Interviewer: The target is chemotaxis response regulator protein-glutamate methylesterase of group 2 operon, from bacteria: MADPIKVVLIEDSAVALEIMKRLLDSAPEVEVVGTAQDGEQGLAVIAQTQPDVICTDLQMPKMDGLAFTKKVMSDFPRPILVVSNAVHPGNDVDNIFNLMSAGALDFFPKPTSGSATDYEKLKTALITKIKVLADKAK

The starting minibinder is: MEEIDYKRLERIAKRILKKYNLPKEYAKYLKKFKKTPRGKFFLEVFQRMYDPSNSDFYDNLFIAFLTKFILDNQ

Co-folded model of the target and the binder:
Amino acid sequence: MADPIKVVLIEDSAVALEIMKRLLDSAPEVEVVGTAQDGEQGLAVIAQTQPDVICTDLQMPKMDGLAFTKKVMSDFPRPILVVSNAVHPGNDVDNIFNLMSAGALDFFPKPTSGSATDYEKLKTALITKIKVLADKAK
Amino acid sequence: MEEIDYKRLERIAKRILKKYNLPKEYAKYLKKFKKTPRGKFFLEVFQRMYDPSNSDFYDNLFIAFLTKFILDNQ
């Protein structure tokens, strides 16, 4: 049996972080090895836990996602999955473009409260994305 | 970097334009967008990310980028 994929979650919303953590904890293929609520804490957690995949928020206090992504790709390159609820033509598009240019590999919709059917579909899609990203890291 | 599959992307774009009943200008600006360096880079990443099982999110991502391009070029 292969070891679970080690994941670090970085999300400034405590509610969103709890939802994401619960989704991943329910999947035996993945292990959440650290969490953080801002980019600076995230970098420290990444250095300490050495994850296979990093899931980060689009917007974070203290250190925005772009600065975070550049630092990760410079110091400890790992696949980065950016999690976001919605994309608006204003600020979000430029931020997403810059994250892609800095090396973010994929984007995923942020889970929100909803029907049980939507939850299971999001869980399956999220785990699949993480597995694909982890495979590309080798 | 992977080569852009323009045939696949055209099928996806046509479906999005129809599904969301987008103004005719979107098709016109898509032709311009895909020729720009920024547009080419986005489309390379987009084709890799696109997941038909969760298409609403990726459709909205495509629309947002094209809408931003339209707004910046009017």
């Amino acid at each position: 049996m292969a070891d679970p994929i080690k994941v670090v979650l970085i999300e400034d919303s405590a509610v969103a972080l709890e939802i994401m953590k619960r989704l991943l904890d329910s999947a035996p293929e993945v292990e959440v090895v650290g969490t953080a609520q801002d980019g600076e804490q995230g970098l420290a957690v990444i250095a300490q836990t050495q994850p296979d995949v990093i899931c980060t928020d689009l917007q974070m206090p203290k250190m925005d996602g772009l600065a975070f992504t550049k630092k990760v790709m410079s110091d400890f390159p790992r696949p980065i999955l950016v999690v976001s609820n919605a994309v608006h033509p204003g600020n979000d598009v430029d931020n997403i473009f810059n994250l892609m240019s800095a090396g973010a590999l994929d984007f995923f919709p942020k889970p929100t409260s909803g029907s049980a059917t939507d939850y299971e579909k999001l869980k399956t899609a999220l785990i699949t994305k993480i597995k694909v990203l982890a495979d590309k890291a080798k | 970097m992977e080569e852009i599959d323009y045939k696949r992307l055209e099928r996806i774009a046509k479906r999005i334009l129809k599904k969301y009943n987008l103004p005719k200008e979107y098709a016109k600006y898509l032709k311009k967008f895909k020729k720009t360096p920024r547009g080419k880079f986005f489309l390379e990443v987009f084709q890799r990310m696109y997941d038909p099982s969760n298409s609403d999110f990726y459709d909205n991502l495509f629309i947002a980028f094209l809408t931003k391009f339209i707004l910046d070029n009017q």

Designer: All structures and binding effects here are computed predictions, with no measurement behind them.

Interviewer: What does F57P do? The binder's Phe57, in helix 4, rests against the target's Phe107, Phe108 and Pro109.

Designer: The mutant is a poorer predicted binder, with no reliable placement on the target. Proline removes the aromatic ring and probably disturbs the helix.

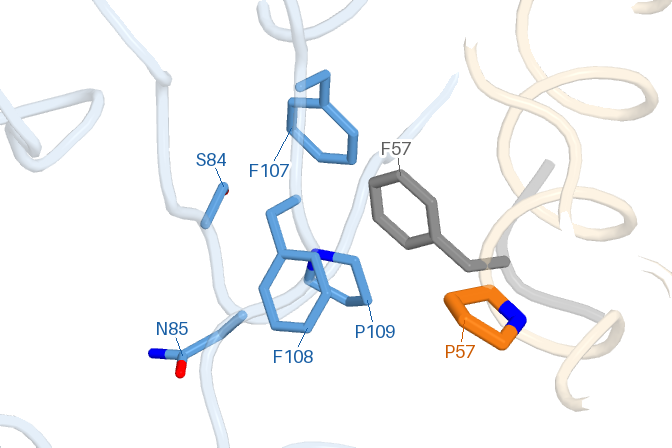
F57P near target Phe107, Phe108 and Pro109, with the old side chain gray, the new orange and target residues blue. These views use one predicted model apiece and draw its polar contacts as dashes; a bond that most other predictions lack is treated as absent in the text.

Interviewer: And I63K, at a helix 4 position without lasting target contact?

Designer: It is superior by the score and becomes the working design. Lys63 makes no lasting contact either. Binder Asn60 gains a hydrogen bond to target Val87's backbone, while binder Lys68 loses its salt bridge to Asp94. Lysine may suit an exposed position, but the contacts leave the gain unexplained.

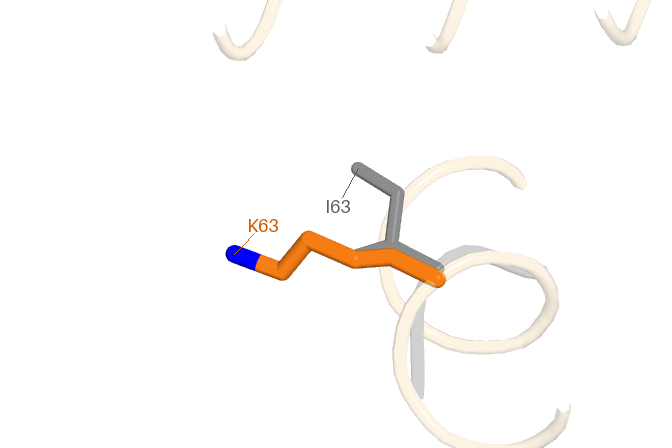
I63K, with no target residue close enough to draw.

Interviewer: F57Y+A64G? Phe57 now touches target Val87, Phe107 and Pro109; Ala64, also in helix 4, touches Val87 and Pro89.

Designer: This is a much poorer predicted binder, lacking a dependable pose. The added hydroxyl may fit badly, or glycine may loosen the helix.

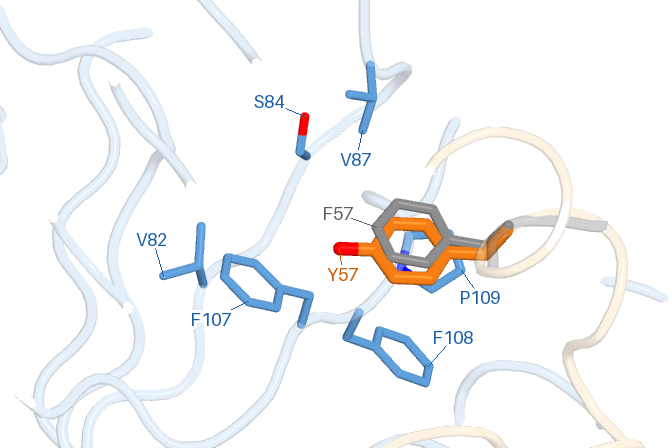
F57Y, overlaid on the earlier pose, near target Val87, Phe107 and Pro109.

Interviewer: M49D+K68E? Met49 in helix 3 meets target Asp106 and Phe107, and Lys68 in helix 4 meets Val93.

Designer: By the score it is far inferior, and its placement is uncertain. Both new carboxylates would lie near target aspartates, Asp106 and Asp94, so either could be repelled.

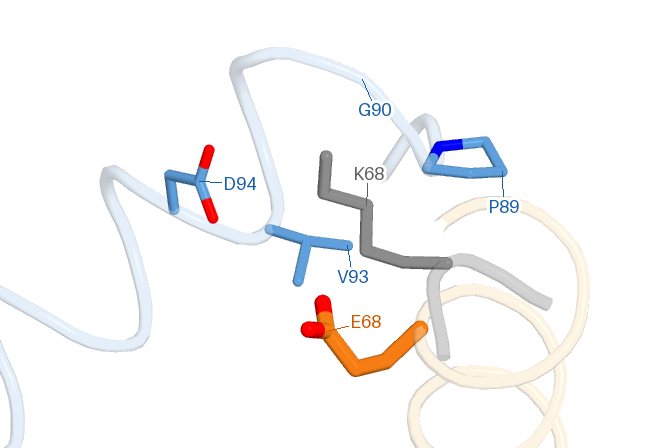
K68E, overlaid on the earlier pose, near target Val93 and Asp94.

Interviewer: What about N54I, where a loop asparagine touches target Pro109?

Designer: That gives a much better predicted binder, our new working design. Ile54 reaches the target's Phe108, Pro109, Lys121 and Ala125, and binder Phe42, Val45 and Phe57 gain contacts too. A branched hydrocarbon probably covers this largely nonpolar patch better than an amide.

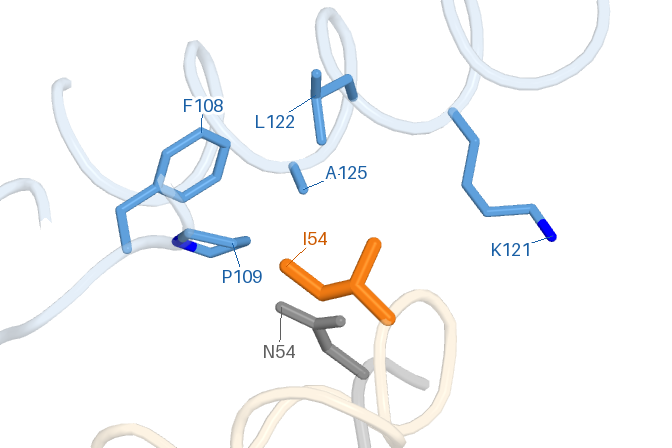
N54I near target Phe108, Pro109, Lys121 and Ala125.

Interviewer: R38K? Arg38, in helix 3, pairs with target Asp94 and leans on Phe97.

Designer: The score is essentially level, so Arg38 stays. Lysine keeps the Phe97 contact without the salt bridge, suggesting that this charge pair matters little.

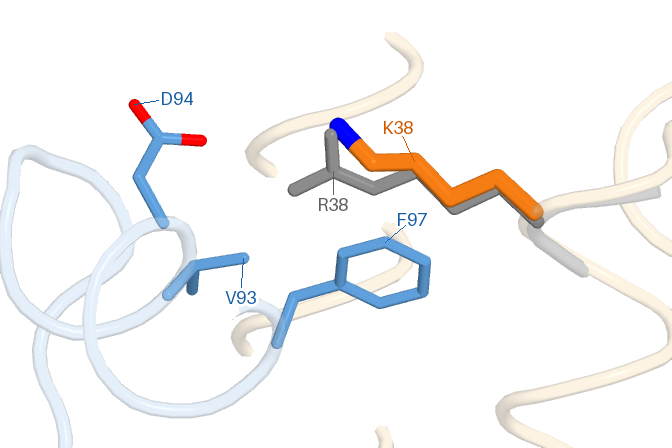
R38K near target Asp94 and Phe97.

Interviewer: K68R? In the working design, Lys68 touches target Pro89 and Val93 and again bridges to Asp94.

Designer: Predicted binding is about unchanged, and we keep lysine. Arginine preserves those contacts and adds hydrogen bonds to the backbone of Pro89 and Gly90, while binder Met49 loses Asp106. Either positive side chain seems adequate.

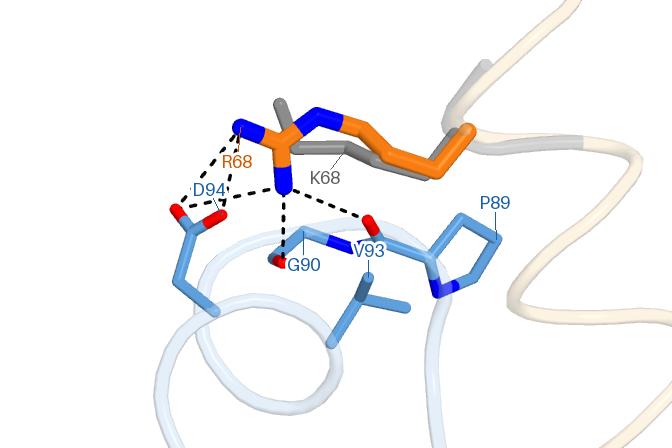
K68R near target Pro89, Gly90, Val93 and Asp94.

Interviewer: F57N? The ring currently covers target Ser84, Phe107, Phe108 and Pro109.

Designer: The mutant is greatly inferior by the score, with no trustworthy pose. A small polar amide presumably cannot replace the ring's broad nonpolar surface.

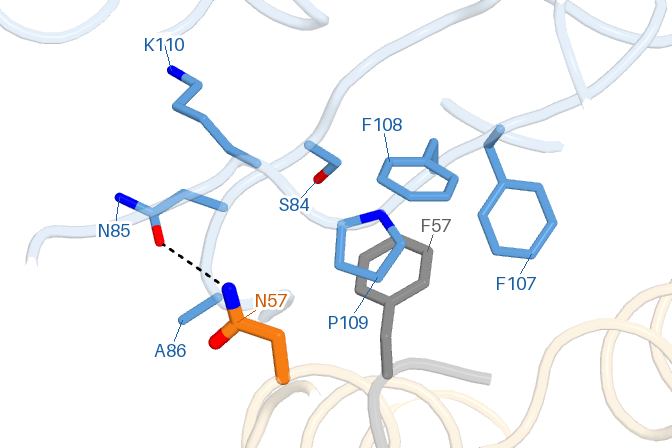
F57N near target Ser84, Phe107, Phe108 and Pro109.

Interviewer: F41L+F65L? Phe41 in helix 3 contacts target Phe97, Met100 and Ser101; Phe65 in helix 4 contacts Val93, Ile96 and Phe97.

Designer: Together they make a poorer predicted binder. Leu41 loses Phe97 and Leu65 loses Ile96, although binder Phe33 picks up Phe97. Thinner packing may be responsible, but neither mutation is isolated.

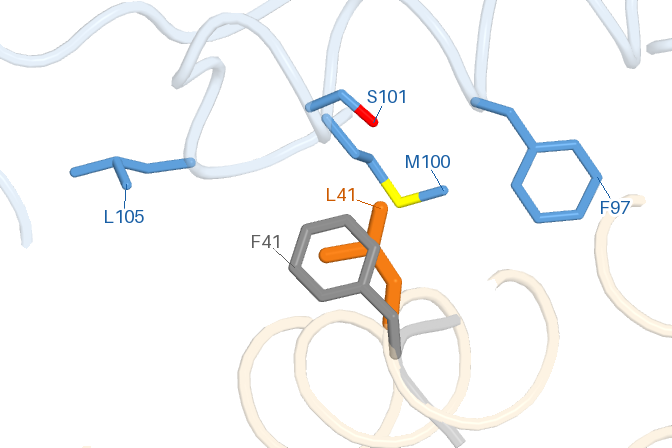
F41L near target Phe97, Met100 and Ser101.

Interviewer: And F65V+K68R, replacing that ring on target Val93, Ile96 and Phe97 and the lysine paired with Asp94?

Designer: This pair is superior by the score and is carried forward. Val65 keeps Val93 and Phe97, and Arg68 adds its bonds to the target backbone. Binder Phe42 gains Phe97 and Ala64 gains His88, while Phe41 loses Phe97 and Arg38 its salt bridge. K68R alone was neutral, which points to valine or the combination; perhaps the smaller residue lets the helix settle better.

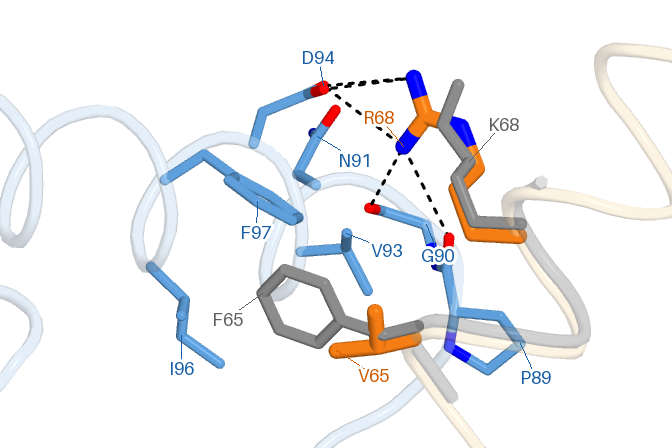
F65V+K68R near target Pro89, Gly90, Val93, Asp94 and Phe97.

Interviewer: F41L+R68K? Phe41 now lies on target Met100, Ser101 and Leu105, and Arg68 bonds to Pro89, Gly90 and Asp94.

Designer: The result is a poorer predicted binder. Leu41 retains only Met100; Lys68 keeps the salt bridge but loses the backbone bonds. Since lysine and arginine were interchangeable earlier, I suspect the missing ring, though both mutations could contribute.

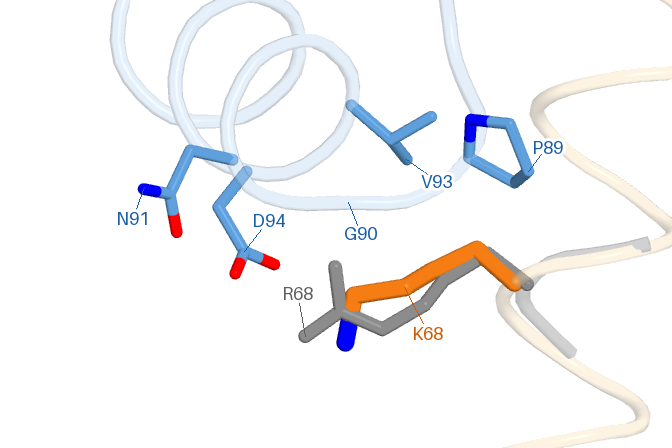
R68K near target Pro89, Gly90, Val93 and Asp94.

Interviewer: V65Y, where valine touches target Val93 and Phe97?

Designer: It is far inferior by the score. Tyr65 reaches Ile96 and hydrogen bonds to the backbone of Val93 and Phe97, but binder Phe42, Val45 and Ala64 each lose a contact. Phenylalanine was tolerated here, so accommodating the extra hydroxyl may be what unsettles the packing.

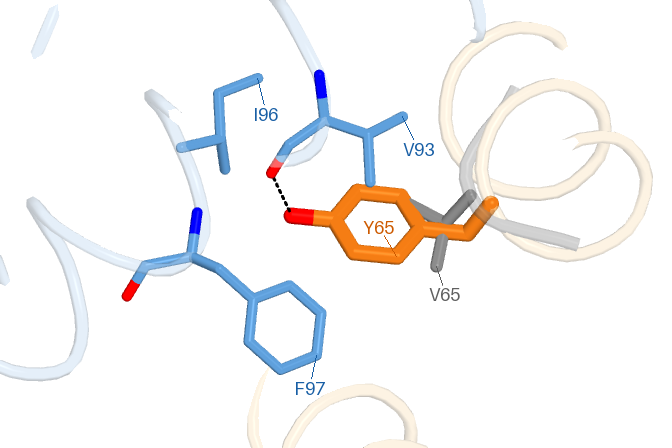
V65Y near target Val93, Ile96 and Phe97.

Interviewer: A64I? Alanine sits against the target loop at Val87, His88 and Pro89.

Designer: We get a much poorer predicted binder. Ile64 touches the same residues, but binder Leu61 loses Ile96, Thr67 loses Pro89, and Arg68 loses its bond to Pro89's backbone. The bulk probably props the helix away.

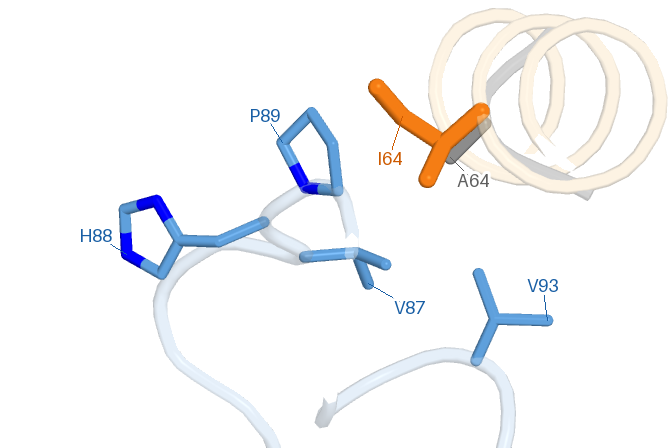
A64I near target Val87, His88 and Pro89.

Interviewer: F57V, at the ring spanning target Ser84 and Phe107 through Pro109?

Designer: The score rates it far inferior. Val57 reaches only Pro109, and new hydrogen bonds from binder Tyr58 to Asp106 and Lys129 do not compensate. Being nonpolar is apparently insufficient without the ring's size and shape.

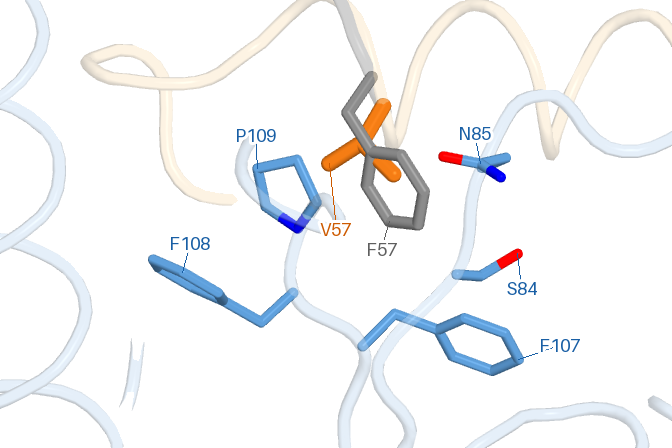
F57V near target Ser84, Phe107, Phe108 and Pro109.

Interviewer: N60F+L61V, both in helix 4? Asn60 bonds to target Val87's backbone, and Leu61 contacts Val87 and Ile96.

Designer: That is a substantially poorer predicted binder. Phe60 lies against Ala86 and Val87 but cannot make the hydrogen bond, and the shorter Val61 misses Ile96. Either loss could matter.

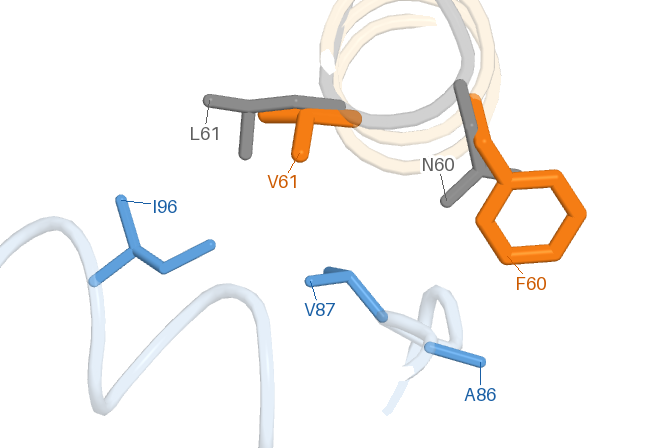
N60F+L61V near target Ala86, Val87 and Ile96.

Interviewer: M49H? Met49 rests on target Phe107, with its own backbone bonded to Lys129.

Designer: It is inferior by a wide margin on the score. His49 keeps that bond and adds others to Asp106 and the Leu105 backbone, but leaves Phe107. Flexible, nonpolar packing seems more valuable here than polar bonds.

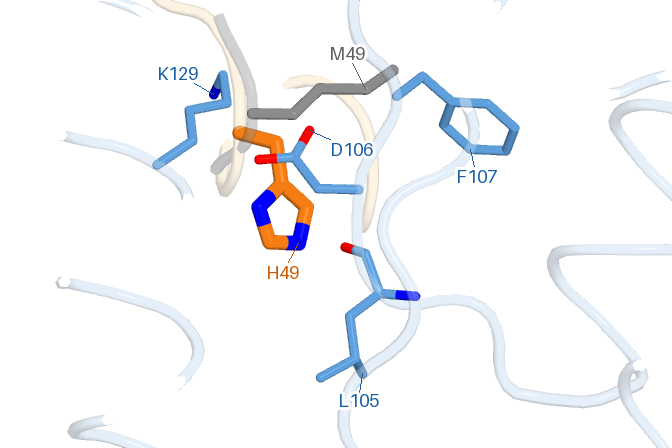
M49H near target Leu105, Asp106, Phe107 and Lys129.

Interviewer: A64L, again at the alanine facing target Val87, His88 and Pro89?

Designer: This too is a far poorer predicted binder. Leu64 misses His88, and binder Asn60 and Leu61 both lose their hold on Val87. As with isoleucine, there seems to be too little room.

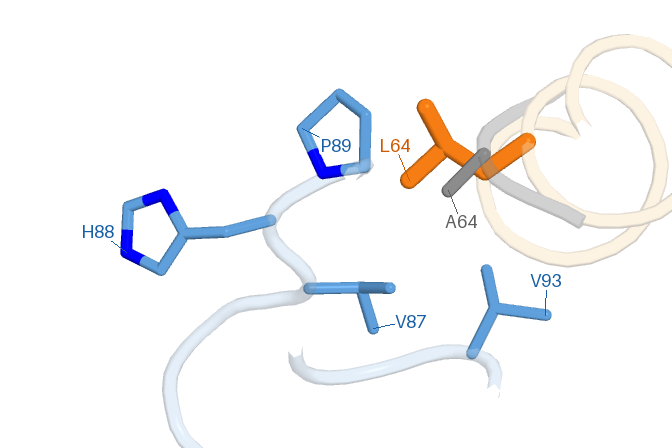
A64L near target Val87, His88 and Pro89.

Interviewer: L61E, where leucine meets target Val87 and Ile96?

Designer: By the score it is greatly inferior, and no convincing complex emerges. Burying a charge between those hydrocarbon side chains is probably costly.

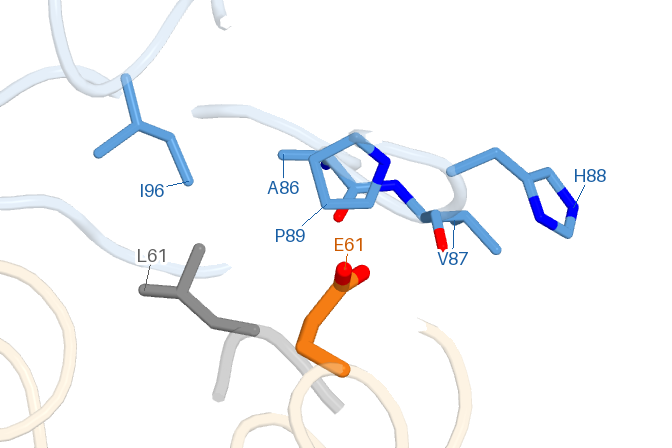
L61E near target Val87 and Ile96.

Interviewer: F57A+V65L? Phe57 covers target Ser84 and Phe107 through Pro109; Val65 touches Val93 and Phe97.

Designer: The pair yields a much poorer predicted binder. Ala57 keeps only Pro109, and Leu65 only Val93. Losing the ring fits the earlier results at 57, though leucine may share the blame.

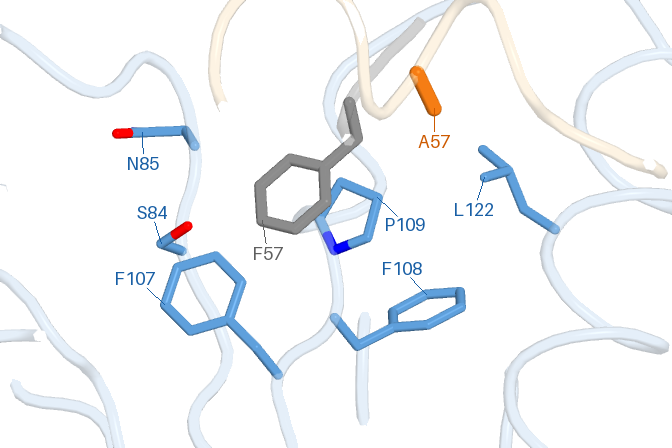
F57A near target Ser84, Phe107, Phe108 and Pro109.

Interviewer: Which design comes out best, and what does this target want?

Designer: The best carries N54I+I63K+F65V+K68R, is a far better predicted binder than the start, and has a confidently modelled interface: MEEIDYKRLERIAKRILKKYNLPKEYAKYLKKFKKTPRGKFFLEVFQRMYDPSISDFYDNLFKAVLTRFILDNQ

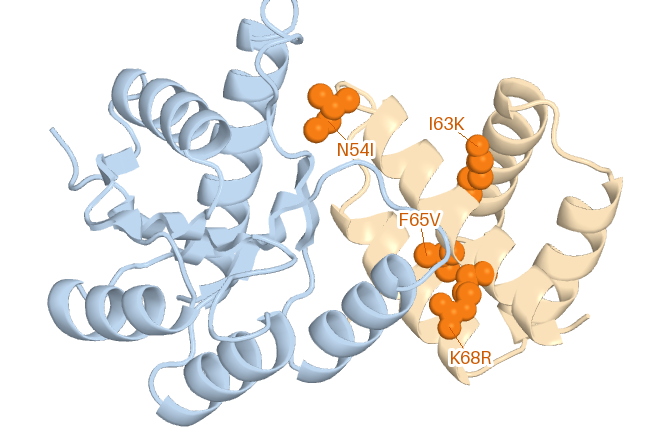
The final complex, target pale blue and binder pale orange, with changed side chains as orange spheres.

Designer: The predictions favor fitted nonpolar packing. On the binder, Ile54 and Phe57 cover the target's Phe108 and Pro109, with Met49 on Phe107. Phe41, Phe42 and Val45 gather around target Met100, and Leu61 spans Val87 and Ile96. Position 64 appears to need alanine's small size, and compact valine suits 65 alongside Arg68.

At the edges, they favor a positive residue at 68 near target Asp94, lysine at 63, and probably Asn60 bonding to the target backbone. They argue against replacing Phe57, adding bulk at 64, tyrosine at 65, charge at 61, and trading Met49's packing for hydrogen bonds.